Side-chain replacements in a minibinder against a RelE/ParE family toxin

The target is a bacterial type II toxin-antitoxin system toxin of the RelE/ParE family.

Target sequence: MPIIYKIHLARNAERDIEYIFAYLMRERPSAAAKFIYKLEASPARLNYNPARFPKIRERTTRRHTYRRFLFLSYRLVYRIHRNKVLLLRVFHQAQLLRDLE

Starting binder: MSEREAIEKMIEEGERVANDPSLSNEEVFARMVEVLAKYATPDEVNQLVARLVTKTTSKSGFDGDGRGFLRQLIRELREYLA

Predicted structure:
């Protein structure tokens, strides 16, 4: 029987989505629509087989297995806990290196 | 244009988009953003859409159905007017 995971959106991921969408709305509303479409469309869903996407390289201070899903130019960072998927962050891929300070 | 009038226009035009069977899911999202941007500032649109995304994701998310997302947005706009 397939396991269906509940999706929980962490507060930092909510803020990331709001920030990205607001930026795109001011710059190009069509890109904002595409962002939401890709975020909400079935390829971005993690409630089915969420372990299929790659792990993020472990850092020495981290205690959890983190995974990432790529869509457009963004990385959605998440982890799996029991029957839940915790959506932790959404980064622009170029910005990820700068935001890890 | 008053806030109430803007919301009523968003509902009216949003319903036409939701009821158009010729639009793909991607086209429905694009038209939704166009409609909202006609009657609201980018920050107001962000508050509506981002808030709805967090609600839908927390409740098991959408299944990629753009019309379902848009109909939920319209429902919330109607509740705001009530």

Every structure and outcome here comes from computational prediction, and none is measured in an experiment.

Mutant 1. F62->Q, in a binder loop, gives a poorer predicted binder than the starting design, which stays the parent. F62 only grazes target E40 and R45, and Q62 just brushes A44 and N47. Binder N25 and T57 gain packing, but P42 leaves target M25 and R26, and D43 loses its salt bridge to R26. These distant losses may matter more than the local change.

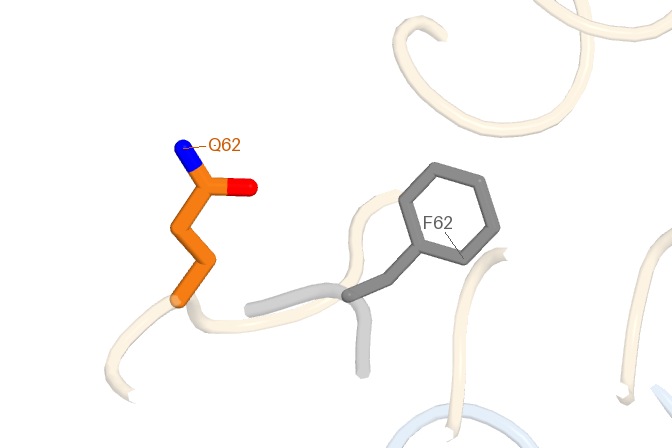
F62->Q with the old binder laid onto the new pose and no target residue near enough to draw; close-ups show old side chains in gray, new ones in orange and target residues in blue. In every panel, a dashed line is a polar contact in that particular model; the text follows the consensus of the predictions, so the two can differ.

Mutant 2. With E26->R in binder helix 2, predicted binding is much weaker. E26 rests against target Y37, whereas the mutant cannot be placed on the target with confidence. Nearby target K34 and K38 may disfavor a positive charge.

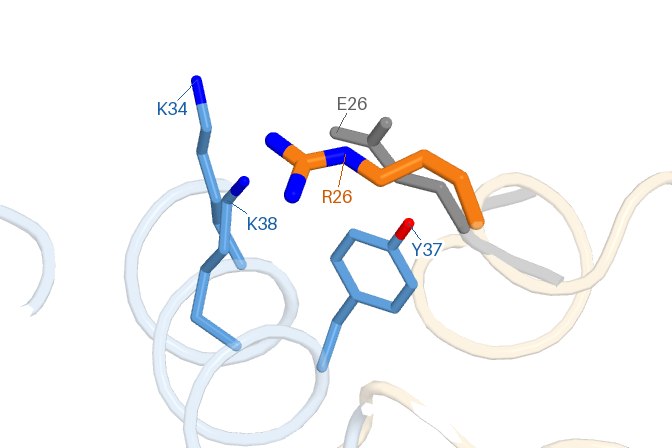
E26->R laid onto the parent's pose, with target K34, Y37 and K38.

Mutant 3. E26->D, at the same helix 2 position, is also predicted to bind far more weakly. Again there is no reliable pose. Aspartate keeps the charge but is one methylene shorter, so the site probably needs glutamate's reach to target Y37 along with its charge.

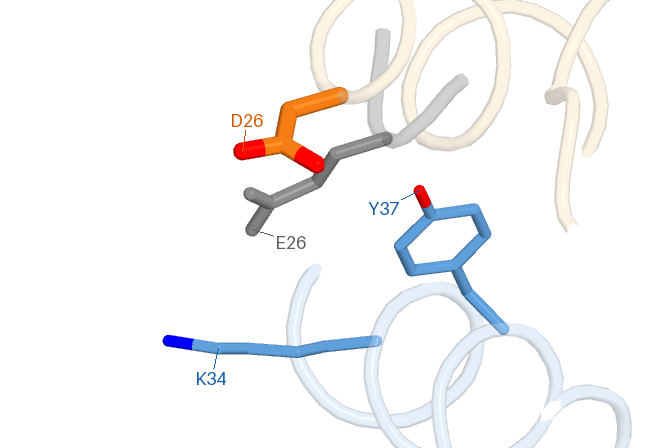
E26->D beside target K34 and Y37.

Mutant 4. After F69->Y in binder helix 4, the modelled interface deteriorates sharply. F69 lies against target E40, but the tyrosine version finds no dependable binding mode. The only addition is a hydroxyl, which may lack room or a hydrogen-bond partner.

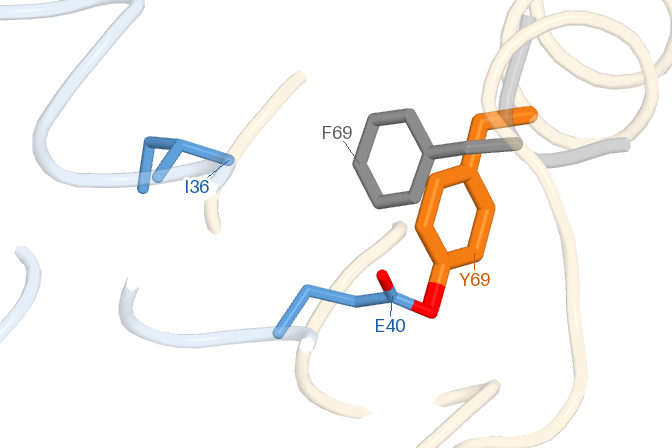
F69->Y beside target I36 and E40.

Mutant 5. F29->L in binder helix 2 makes a poorer predicted binder. The phenyl ring spans I36, Y37 and E40 along a target helix, while leucine reaches only Y37. Binder F69 picks up I36, but P42 and V45 lose M25, and P42 loses R26. This surface seems to need the ring's breadth.

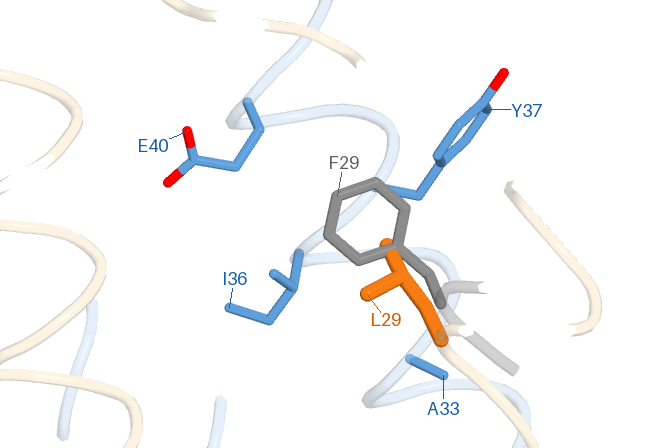
F29->L with target A33, I36, Y37 and E40.

Mutant 6. G68->S in binder helix 4 is predicted to bind more tightly, and becomes the parent. Neither residue touches the target consistently, so contacts do not explain the gain. Serine is less flexible than glycine and might steady the helix beside F69.

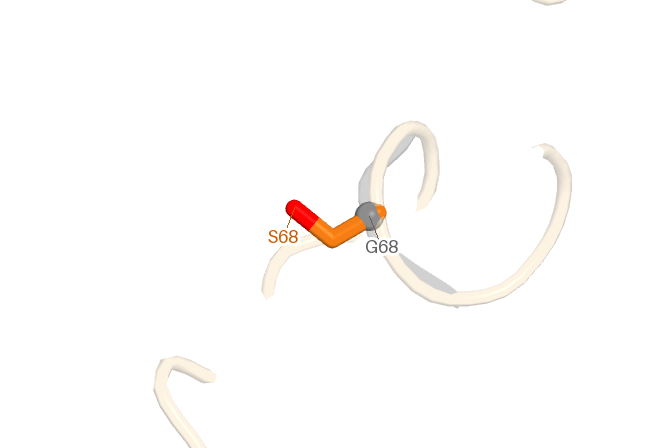
G68->S, with no target residue near enough to draw.

Mutant 7. Combining F62->K in the binder loop with F69->Y in helix 4 makes predicted binding much weaker. In this parent F62 packs against target E40 and P43, and F69 against E40; the mutant's placement is uncertain. F69->Y was already very damaging alone, so the lysine's effect cannot be judged.

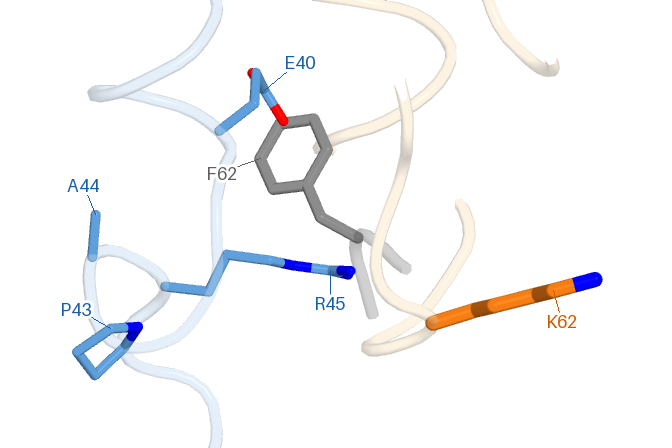
F62->K with target E40, P43, A44 and R45.

Mutant 8. With V45->L in binder helix 3, the modelled interface deteriorates. Both side chains meet target F21 and M25. Elsewhere, binder V33 trades target P29 for F21, T54 gains a hydrogen bond to E14 and F69 reaches I36, while P42 loses M25 and R26. The extra bulk may nudge the binder away from that end of the site.

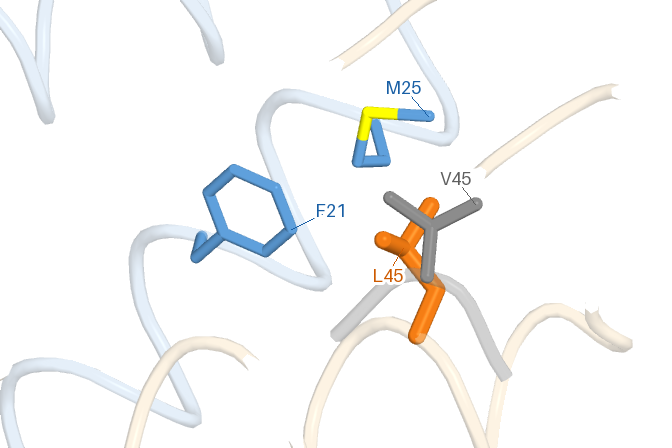
V45->L beside target F21 and M25.

Mutant 9. F29->L in binder helix 2, together with S58->G in helix 3, yields a far poorer predicted binder. The parent has F29 across target I36, Y37 and E40, and S58 skimming I7; the mutant has no trustworthy pose. Glycine may compound the loss of the ring by loosening helix 3, but it is not tested alone.

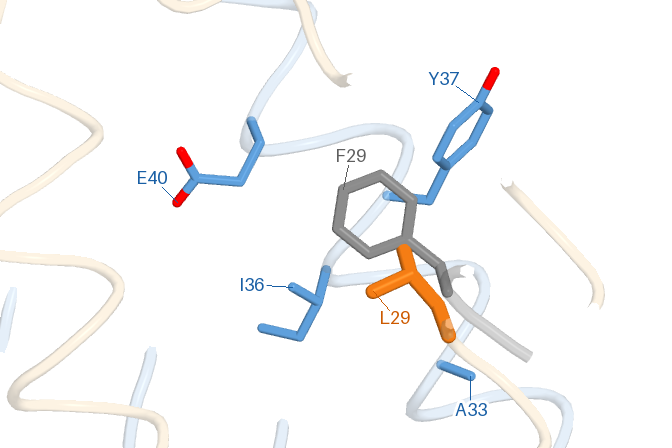
F29->L with target A33, I36, Y37 and E40.

Mutant 10. A30->Y in binder helix 2 and P42->L in the following loop together weaken predicted binding. A30 lightly touches target A33, and P42 sits against M25 and R26. Neither new side chain keeps a steady contact, and binder V45 also loses M25. Larger hydrophobic residues add no packing here, though the blame cannot be divided between them.

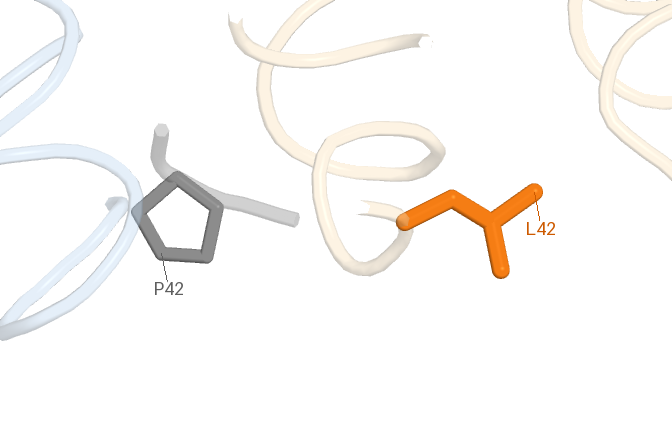
P42->L with the old binder laid onto the new pose and no target residue near enough to draw.

Mutant 11. V53->R in binder helix 3 is predicted to bind much more weakly. Valine packs against target I36, whereas arginine forms a salt bridge with E40. Binder F62 gains target I7 and F69 gains I36. The ion pair apparently cannot repay the cost of putting a long, charged side chain at a hydrophobic site.

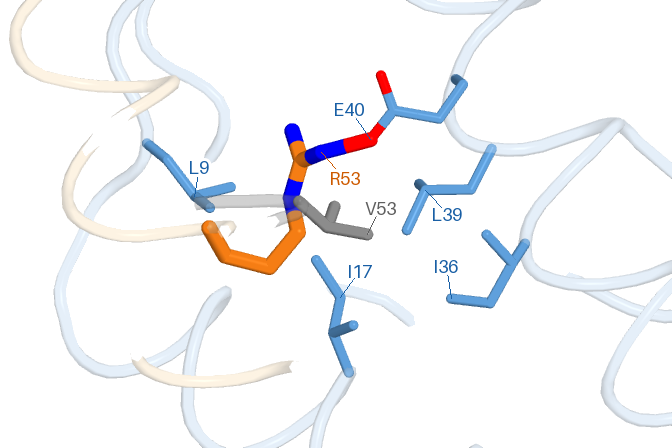
V53->R among target L9, I17, I36, L39 and E40.

Mutant 12. With T57->V in binder helix 3 and F62->W in the loop, the modelled interface improves, and both replacements pass into the parent. T57 packs against target L9 and P43, while V57 only skims I7, L39, E40 and L87. W62 gives up the phenylalanine's contact with P43 but packs against E40 and R45, hydrogen-bonds to E40, and uses its backbone to bond to R45. The indole offers both a broad face and a hydrogen-bond donor, and valine may suit its largely nonpolar surroundings, but neither is isolated as the cause.

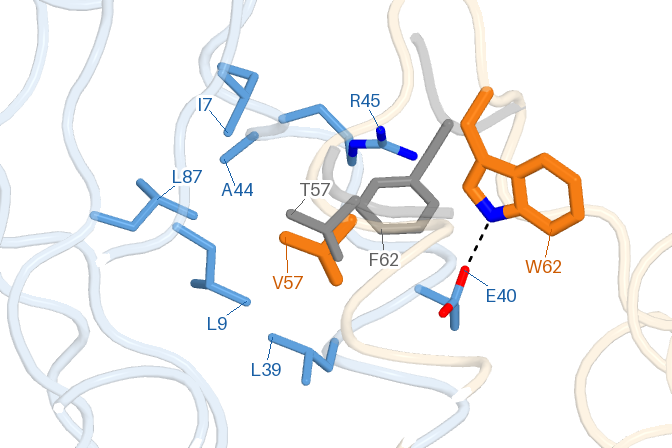
T57->V and F62->W with target I7, L9, L39, E40, A44, R45 and L87.

Mutant 13. K55->R in binder helix 3 leaves predicted binding about the same, and is not kept. Neither side chain has a lasting target contact, which fits a neutral exchange of positive residues.

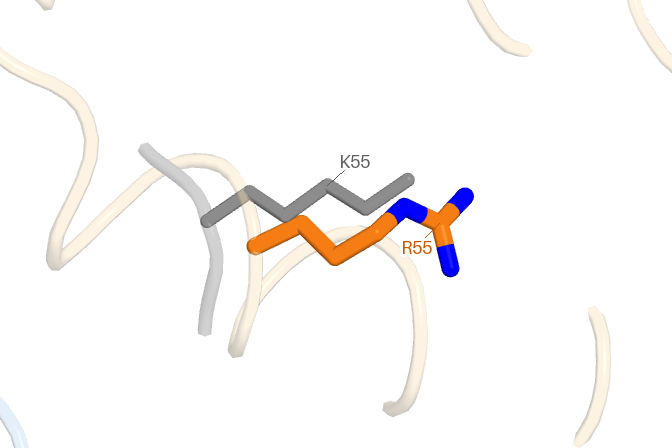
K55->R, with no target residue near enough to draw.

Mutant 14. Pairing V49->I in binder helix 3 with F69->L in helix 4 gives a much poorer predicted binder. I49 keeps the valine's contacts with target F21 and I36, but L69 no longer holds E40. Binder P42 also loses M25 and R26, and V53 loses L39. Given mutant 4, a specific need for phenylalanine at 69 is plausible, although the isoleucine may contribute.

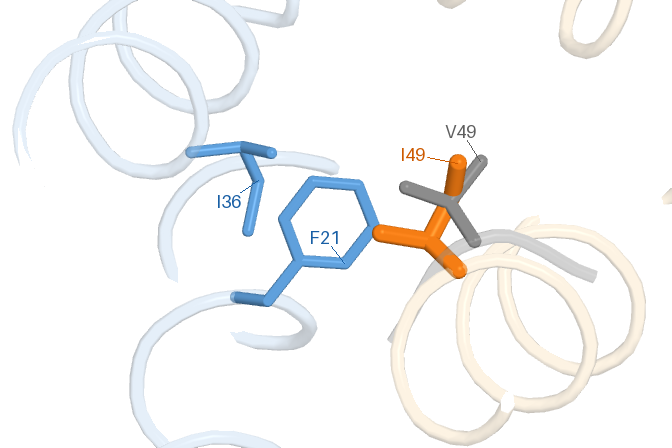
V49->I beside target F21 and I36.

Mutant 15. Predicted binding is far weaker with V53->H in binder helix 3. In this parent valine contacts target I36 and L39. Histidine packs against I17, L39 and E40 and hydrogen-bonds to E40, but gives up I36. Binder W62 gains L39 and L87, while T56 loses its hydrogen bond to E40. As with arginine, a larger polar residue engages E40 at the expense of I36, suggesting that the site prefers a compact nonpolar one.

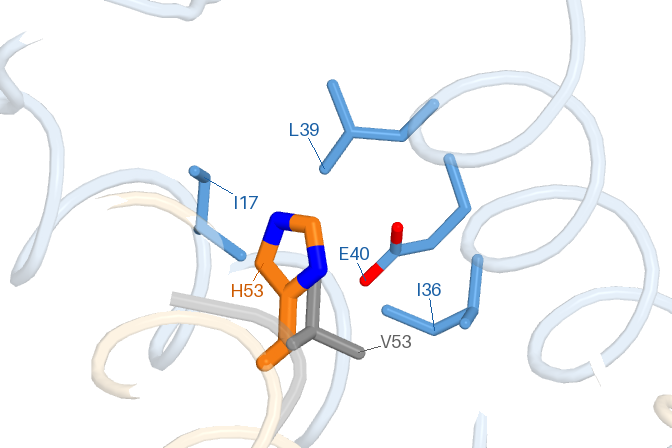
V53->H among target I17, I36, L39 and E40.

Mutant 16. L77->F in binder helix 4 gives a better predicted binder and is kept. Neither residue makes steady contact with the target, yet the pose shifts. Binder V33 gains target F21 and A32, and A37 gains P29, while N25 leaves Y37, and V33 and P42 leave M25. The ring may act indirectly by repacking the binder's helices.

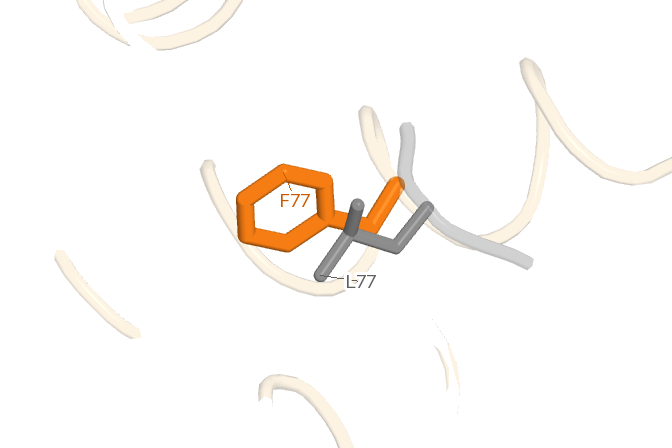
L77->F with the old binder laid onto the new pose and no target residue near enough to draw.

Mutant 16 is the best design overall, carrying T57->V, F62->W, G68->S and L77->F. Its modelled interface is confident, and it is predicted to bind far more tightly than the starting design.

Final binder: MSEREAIEKMIEEGERVANDPSLSNEEVFARMVEVLAKYATPDEVNQLVARLVTKTVSKSGWDGDGRSFLRQLIREFREYLA

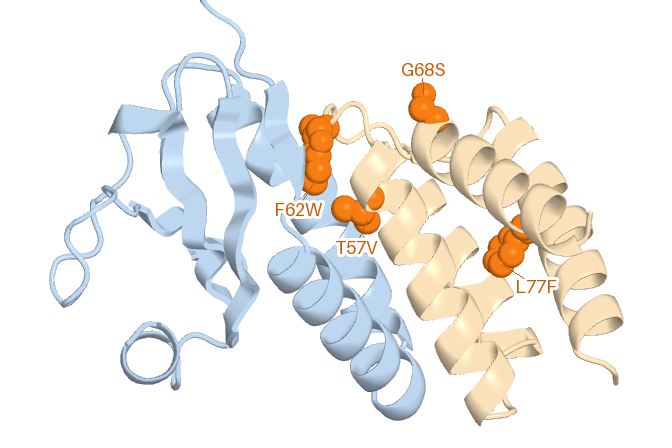
The final complex, with the target in pale blue, the binder in pale orange and side chains that differ from the start as orange spheres.

The predictions favor a binder that covers the target's helical face around F21, I36, Y37 and E40 with closely fitted side chains. Binder F29 and F69 supply phenyl rings over I36 and E40, and E26 supplies a full-length acidic side chain beside Y37. Compact hydrophobic residues suit the rest: V33 and V53 meet target F21, V57 meets L39, and valine is preferred to leucine at 45. A large aromatic appears to suit 62, where tryptophan finally lies against target I7, P43 and L87.

Polar contacts frame this patch. Target R26 pairs with binder D43 and the backbone of residues 40 to 42, target E14 with binder S58, and target E40 with binder S60 and the G64 backbone. Away from the interface, the predictions favor serine at binder position 68 and phenylalanine at 77.

They disfavor shortening or reversing the charge of binder E26, shrinking F29, adding a hydroxyl to F69, and placing glutamine at 62. They also disfavor large polar residues at 53, even when these gain a bond to target E40.